The target is heme oxygenase from an unclassified Solibacillus.

Target sequence: MYTVTNRILVKKGMGHKMAPAFTSGKALLNWGGFHKVEVNVCTQDEAHDEMNVMMYWDTLEQFEAWRASDDFKAAHSRGSEGSGGHGESPVISNRVVISEIVAVLA

Starting minibinder: SSMSPEEEADYQEAARETMKYFAEGFVEVDGKGASFDSLEREFMSFLKFLRENQGIYIVLNDADKAELRKFREKAKQ

Modelled complex:
Amino acid sequence: MYTVTNRILVKKGMGHKMAPAFTSGKALLNWGGFHKVEVNVCTQDEAHDEMNVMMYWDTLEQFEAWRASDDFKAAHSRGSEGSGGHGESPVISNRVVISEIVAVLA
Amino acid sequence: SSMSPEEEADYQEAARETMKYFAEGFVEVDGKGASFDSLEREFMSFLKFLRENQGIYIVLNDADKAELRKFREKAKQ
């Protein structure tokens, strides 16, 4: 099993308010190999909040199939509604980290 | 492109919850100096991020935008 974690730095104080949005997409529940998505928030840094959007997948091929899907790509290509593109952003930066789960105590 | 009524209702609820939490946080962080135009621009940028990075598609209708305005007015009190 693999985690695909998007580590997202946001404006200080915004982490807990922005985090629930990342569990709002129910279509993902129907994808083969998808297990769950969870979001944690680290508030220890004084300059930023960090959201970690953690996806759990049986295999990387299944994750990649979702990322390459027409459903995912259609969300990217939709409408001029979504963007000023050049405005203010509450997101400072993000980094995707892919890890294999190799040991579990539960 | 045919969405079931249940899927459409789920998307509308997700949009309203996302907007509500974001507006609450924005007002708490930016305080009494917050403007509606800044709140709207930052929220639209956040929706773009959700779409591009997570495949999560949320669209505000006119009623949602009016609700954002109500959040700003409450924050002034």

All structures here are computed, and each effect comes from comparing predicted interfaces rather than from measurement.

Do valine in place of the binder's Tyr11, glutamate in place of Lys48 and glutamine in place of Leu50 raise predicted affinity? No, it falls far below that of the incumbent, the best design so far, and the variant cannot be placed reliably. Tyr11 and Lys48 only graze the target, whereas Leu50, in helix 2, rests on the target's Ala21 and Phe22. A polar amide may suit that greasy patch poorly.

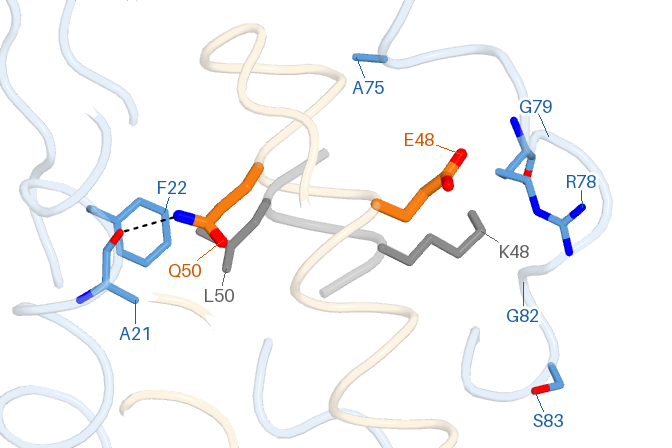
Glutamine for Leu50 and glutamate for Lys48 near target Ala21, Phe22 and Ser83, with old side chains gray, new ones orange and target residues blue. Only one of the repeated predictions is pictured each time, with dashes for its possible hydrogen bonds; some don't hold up in repeat predictions, and the text doesn't count them.

Would tyrosine in place of Arg41 and glutamate in place of Gln54 be expected to raise or lower binding? Lower it, most likely. Tyr41 gains hydrogen bonds to the target backbone at His86 and Gly87, and Glu54 gains one to target Asn6, but binder Ser45 loses its hold on target Ser89. That loss, or a charge set against the target's Phe22, may outweigh the gains.

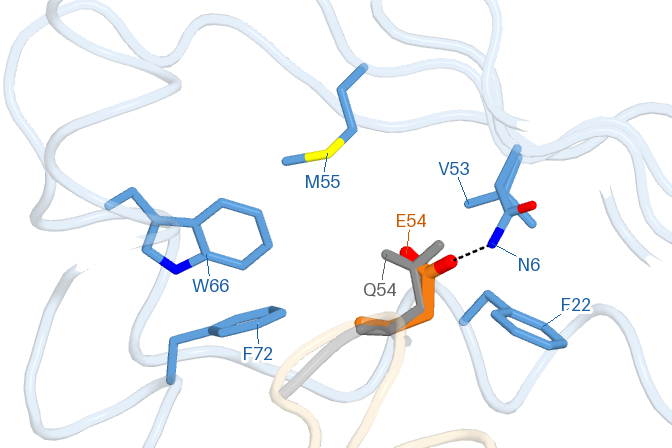
Glutamate for Gln54, with target Asn6, Phe22, Trp66 and Phe72.

Would a variant with phenylalanine in place of Tyr21, isoleucine in place of Arg41 and tryptophan in place of Arg51 bind better or worse? Far worse, by prediction, with no dependable arrangement on the target. In the incumbent, Tyr21 lies against target Lys17 and Pro20, and Arg51 against target Ala75. Tryptophan may be too bulky there, though any of the three mutations could be responsible.

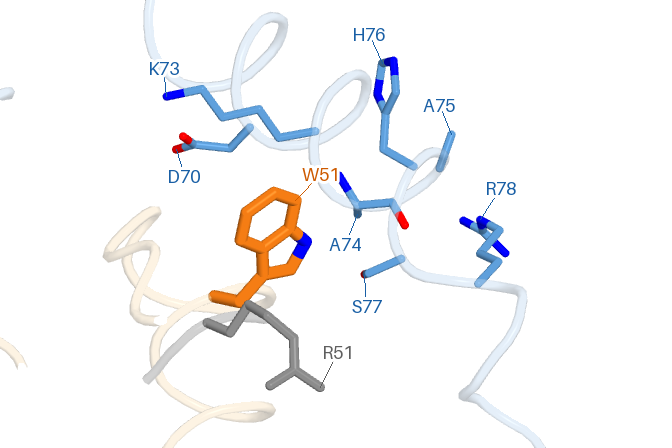
Tryptophan for Arg51, with target Ala74, Ala75, His76 and Arg78.

Do glutamate in place of Asp10 and lysine in place of Tyr57 compromise recognition? No, predicted recognition is about the same, and the incumbent stays. Glu10 gives up the salt bridge to target Lys26, while Lys57 leaves target Arg78 and merely brushes target Ala74. Neither original contact seems essential at this stage.

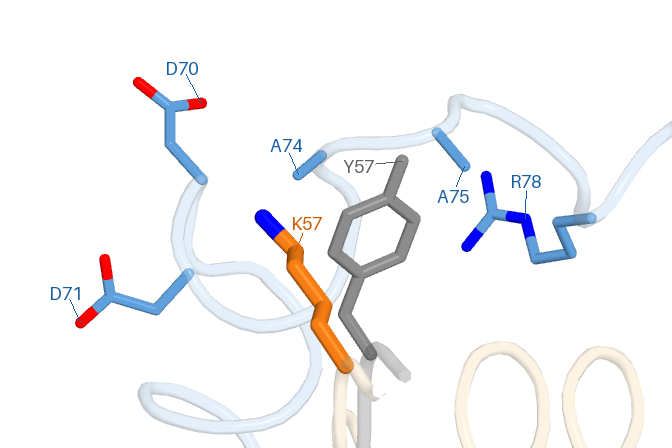
Lysine for Tyr57, with target Ala74, Ala75 and Arg78.

Would glycine in place of Arg51 and alanine in place of Ile58 be worth keeping? No, predicted binding declines steeply, and the complex becomes uncertain. Glycine removes the side chain that meets target Ala75 and may loosen helix 2. Ile58 only skims target Ser24, but it could help support the binder's loop.

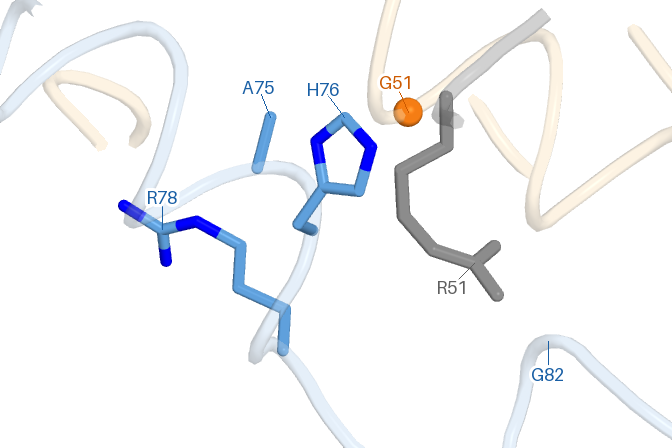
Glycine for Arg51, laid onto the earlier design's pose, with target Ala75, His76 and Arg78.

Are isoleucine in place of Arg16 and asparagine in place of Tyr21 a gain-of-affinity pair? Yes, predicted affinity improves, and the variant becomes the incumbent. Position 16 has no lasting target contact either way, while Asn21 keeps target Lys17 and lets go of target Pro20. A smaller side chain may let helix 1 settle more comfortably, but the contacts alone do not explain the gain.

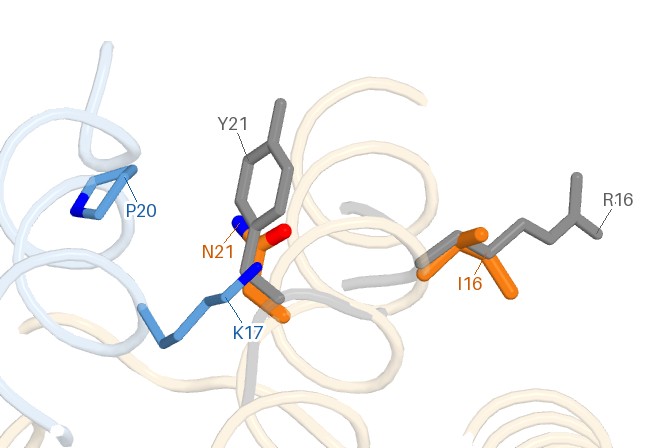
Asparagine for Tyr21 and isoleucine for Arg16, with target Lys17 and Pro20.

Should leucine in place of Ser2, serine in place of Gln54 and aspartate in place of Tyr57 strengthen or weaken binding? Strengthen it, the prediction says, and all three are carried forward. Asp57, in the binder's loop, trades a hydrogen bond with the backbone of target Arg78 for a salt bridge to its side chain, a plausible source of the gain. Ser54 touches target Phe22 more lightly than glutamine does, and binder Ile56 now reaches target Gly25. Leu2 makes no regular contact.

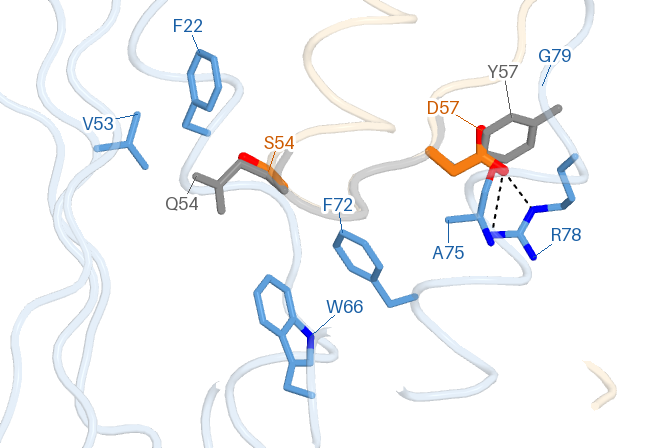
Serine for Gln54 and aspartate for Tyr57, with target Phe22, Trp66, Phe72, Ala75 and Arg78.

How would a variant with proline in place of Asp10 and aspartate in place of Glu28 compare with the incumbent? It is predicted to bind worse. The salt bridge to target Lys26 disappears, as does a glancing contact between position 28 and target Lys17. Since the Glu10 variant loses the same bridge at no evident cost, proline's disruption of helix 1 may matter more.

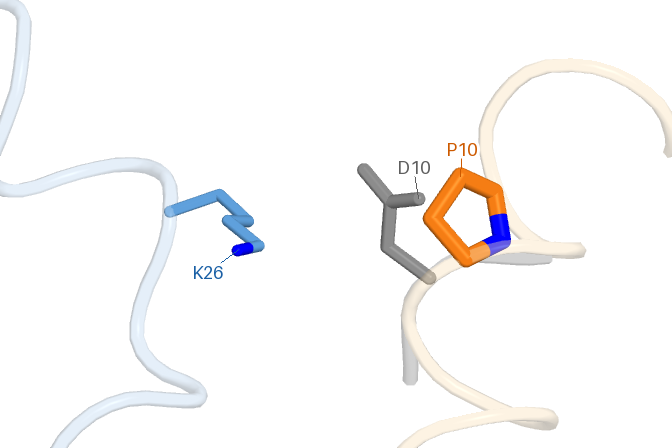
Proline for Asp10, with target Lys26.

Is recognition impaired by phenylalanine in place of Gly25 and leucine in place of Asn53? Yes, severely in the prediction, which finds no convincing binding position. Gly25, in helix 1, lies just within reach of target Met14 and Lys17, where a ring may not fit. Leucine also cannot supply the hydrogen bond that Asn53 makes to target Asn6.

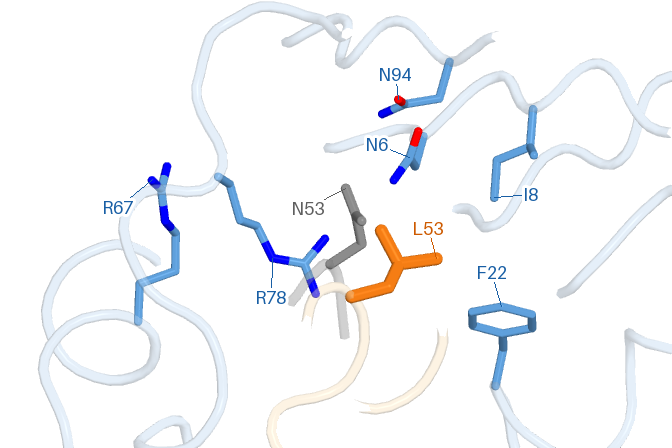
Leucine for Asn53, with target Asn6, Ile8, Phe22 and Arg67.

Would it pay to adopt asparagine in place of Arg41, glutamate in place of Arg51 and glutamate in place of Ala66? No, computed binding drops sharply, leaving the variant's placement in doubt. Of the three, only Arg51 steadily touches the target, along its Ala75, His76 and Gly79. Reversing that charge may be costly, as may making the whole binder more acidic.

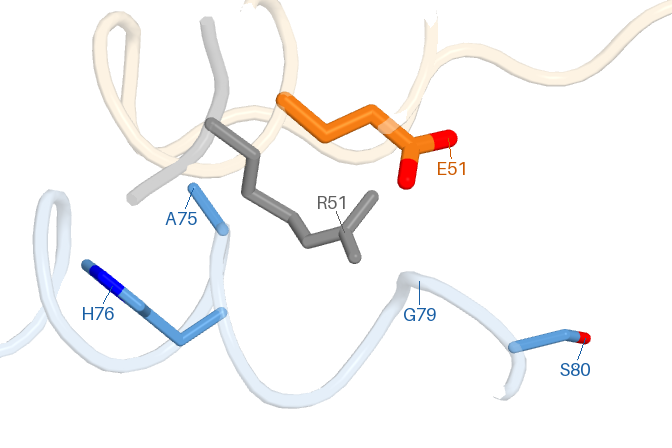
Glutamate for Arg51, laid onto the earlier design's pose, with target Ala75, His76 and Gly79.

Do tyrosine in place of Glu8 and glutamine in place of Met44 bring a gain in affinity? Yes, modelled affinity rises, making this the new incumbent. Neither position holds a target contact before or after, and binder Arg51 even loses touch with target Ala75. The contacts offer no explanation, so the effect may act through the binder's own fold.

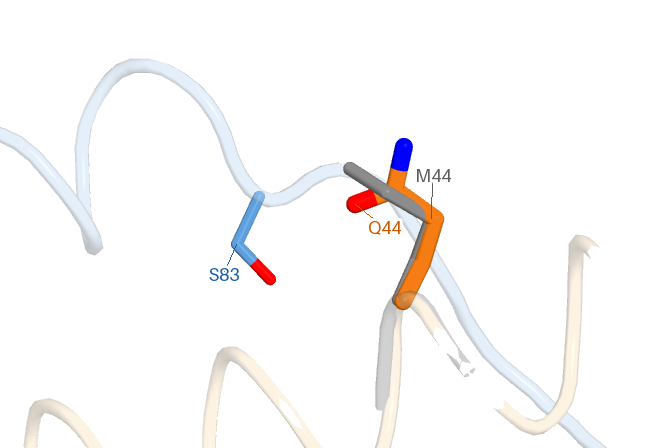
Glutamine for Met44, with target Ser83.

Would binding be expected to rise or fall with methionine in place of Gly25 and phenylalanine in place of Ser54? Fall, and by a lot, with no trustworthy complex emerging. Both small residues sit close to the target, Gly25 by its Met14 and Lys17, and Ser54 by its Phe22, Trp66 and Phe72. Either enlargement could crowd the interface, even though the surroundings would chemically suit a hydrophobic group.

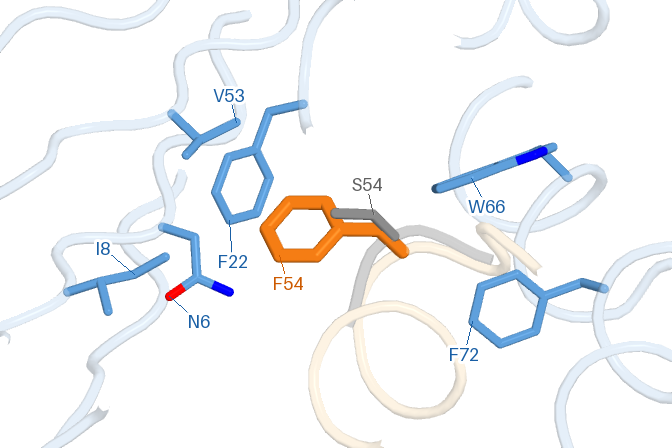
Phenylalanine for Ser54, with target Phe22, Trp66 and Phe72.

Would the binder do better or worse with arginine in place of Asp10 and asparagine in place of Asp57? Worse, according to the prediction. The salt bridges to target Lys26 and Arg78 both vanish, and neither new residue finds a stable partner. Asparagine has nearly the shape of aspartate, which suggests that charge holds position 57 to the target, although Arg10 may share the blame.

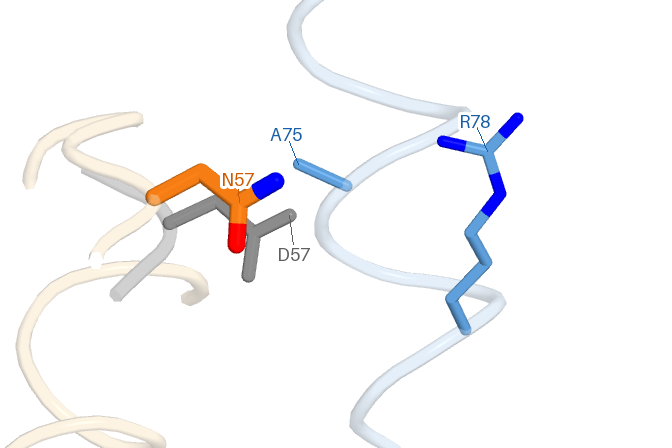
Asparagine for Asp57, with target Ala75 and Arg78.

Do leucine in place of Phe22, isoleucine in place of Val29 and arginine in place of Glu42 harm recognition? Yes, predicted recognition suffers greatly. Leu22 keeps target Met14 and Met18 but misses Pro90, and Ile29 loses target Gly13. Arg42 turns a salt bridge with target Lys11 into a meeting of like charges, and binder Asp30 loses its bridge to that lysine too. Ser45's hydrogen bond to target Ser89 also goes. New contacts, including Arg42's hydrogen bond to the target backbone at Glu88, apparently cannot compensate.

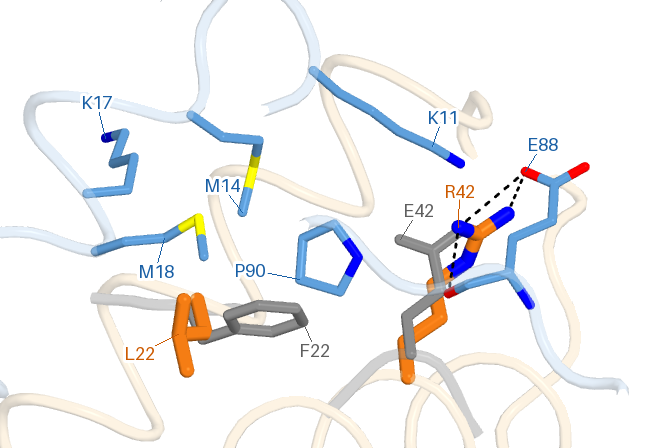
Arginine for Glu42 and leucine for Phe22, with target Lys11, Met14, Met18, Glu88 and Pro90.

Are alanine in place of Glu6 and tyrosine in place of Asn21 worth adopting? No, predicted binding deteriorates badly, and the variant has no well-defined placement. Glu6 makes no lasting contact, whereas Asn21 leans on target Lys17. Restoring the original tyrosine is the likelier cause, in keeping with the earlier gain, but position 21 is never mutated alone.

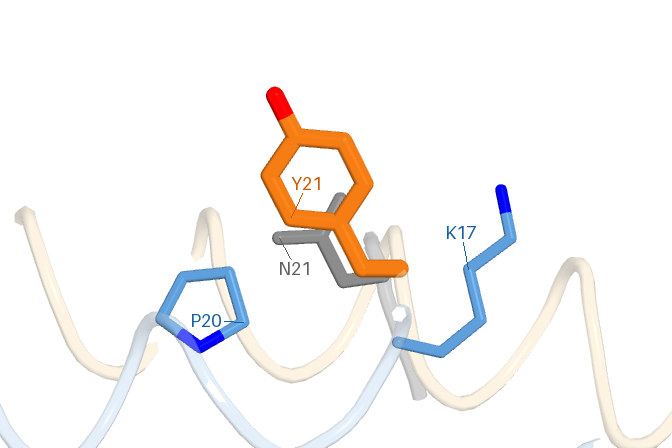
Tyrosine for Asn21, laid onto the earlier design's pose, with target Lys17 and Pro20.

Is affinity gained with leucine in place of Glu24 and arginine in place of Glu52? No, computed affinity is much reduced. Leu24 cannot form glutamate's salt bridge to target Lys17 and hardly reaches it. Arg52 still rests on target His76, so the lost bridge is the clearer suspect, though added positive charge near the target's Arg78 could also hurt.

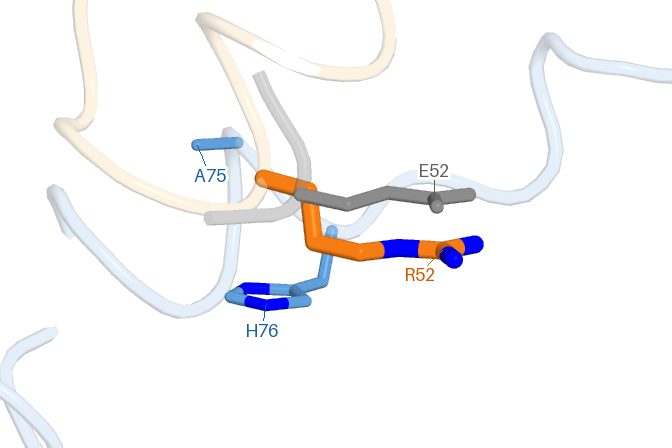
Arginine for Glu52, with target Ala75 and His76.

Would alanine in place of Gly25, leucine in place of Lys48 and histidine in place of Arg51 likely raise or lower binding? Neither, as predicted binding is about level, and the incumbent stays. Ala25 nestles against target Met14 and Lys17, suggesting room for a methyl group. His51 leaves target Gly79, which Leu48 now grazes, and binder Ser45 moves its hydrogen bond from target Ser89 to the backbone of target Glu88. Arginine is evidently not indispensable at position 51.

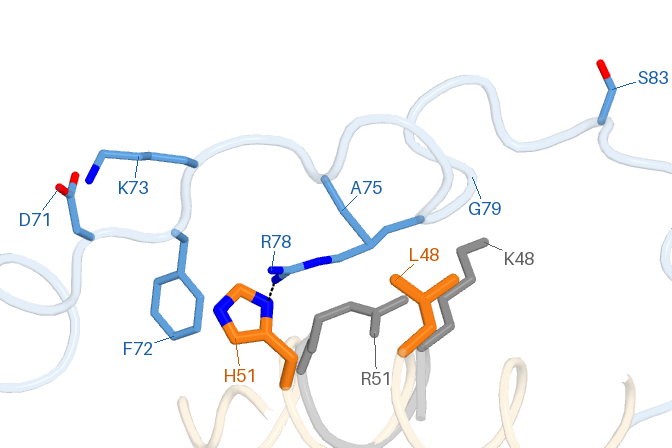
Histidine for Arg51 and leucine for Lys48, with target Phe72, Lys73 and Gly79.

Would a variant with aspartate in place of Glu24, asparagine in place of Ser38 and tyrosine in place of Phe49 bind better or worse? Much worse, in the modelled complex. The shorter Asp24 forms no salt bridge with target Lys17, and Asn38 drops the hydrogen bond to target Glu88. Tyr49 brings a hydroxyl to the target's hydrophobic Ile8, Phe22 and Val91 and loses its Asn94. Binder Arg41, Ser45 and Asn53 also lose their polar links, so these conservative mutations seem to unsettle helix 2 broadly.

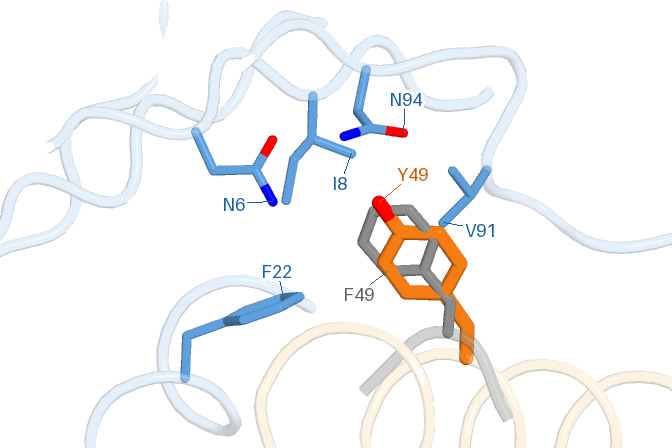
Tyrosine for Phe49, with target Ile8, Phe22, Val91 and Asn94.

The best design overall carries Leu2, Tyr8, Ile16, Asn21, Gln44, Ser54 and Asp57. It is predicted to bind far better than the starting minibinder, through a confidently modelled interface.

Final sequence: SLMSPEEYADYQEAAIETMKNFAEGFVEVDGKGASFDSLEREFQSFLKFLRENSGIDIVLNDADKAELRKFREKAKQ

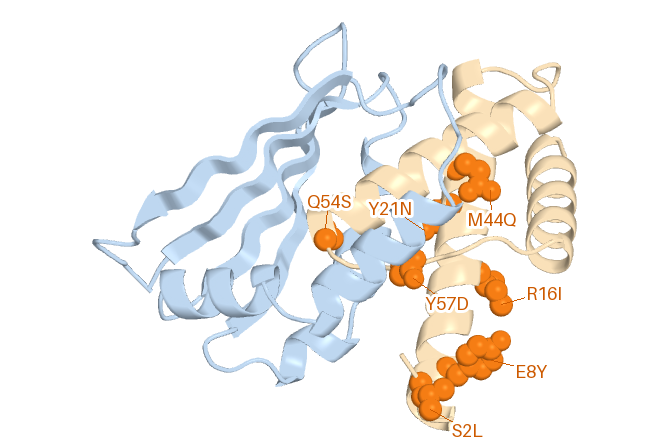
The final complex, with the target pale blue, the binder pale orange and side chains that differ from the start as orange spheres.

What does this target want from a binder? The predictions favor a hydrophobic center, with binder Phe22, Val29, Phe46, Phe49, Leu50 and Ile56 covering the target's Ile8, Met14, Met18, Ala21, Phe22, Pro90 and Val91. Around it they favor acids facing the target's basic residues: Glu24 for Lys17, Asp30 and Glu42 for Lys11, Asp57 for Arg78 and, less critically, Asp10 for Lys26. Polar groups complete the interface, with binder Ser38 and Arg41 engaging target Glu88, binder Ser45 bonding to target Ser89, and binder Asn53 to target Asn6.

They also favor compact side chains on the binder: asparagine at 21, glycine or alanine at 25, and serine at 54. Bulk at those positions, polar groups in the center, proline in helix 1, and positive charge in place of the interface acids are best avoided. Because every variant combines mutations, each of these preferences remains an inference.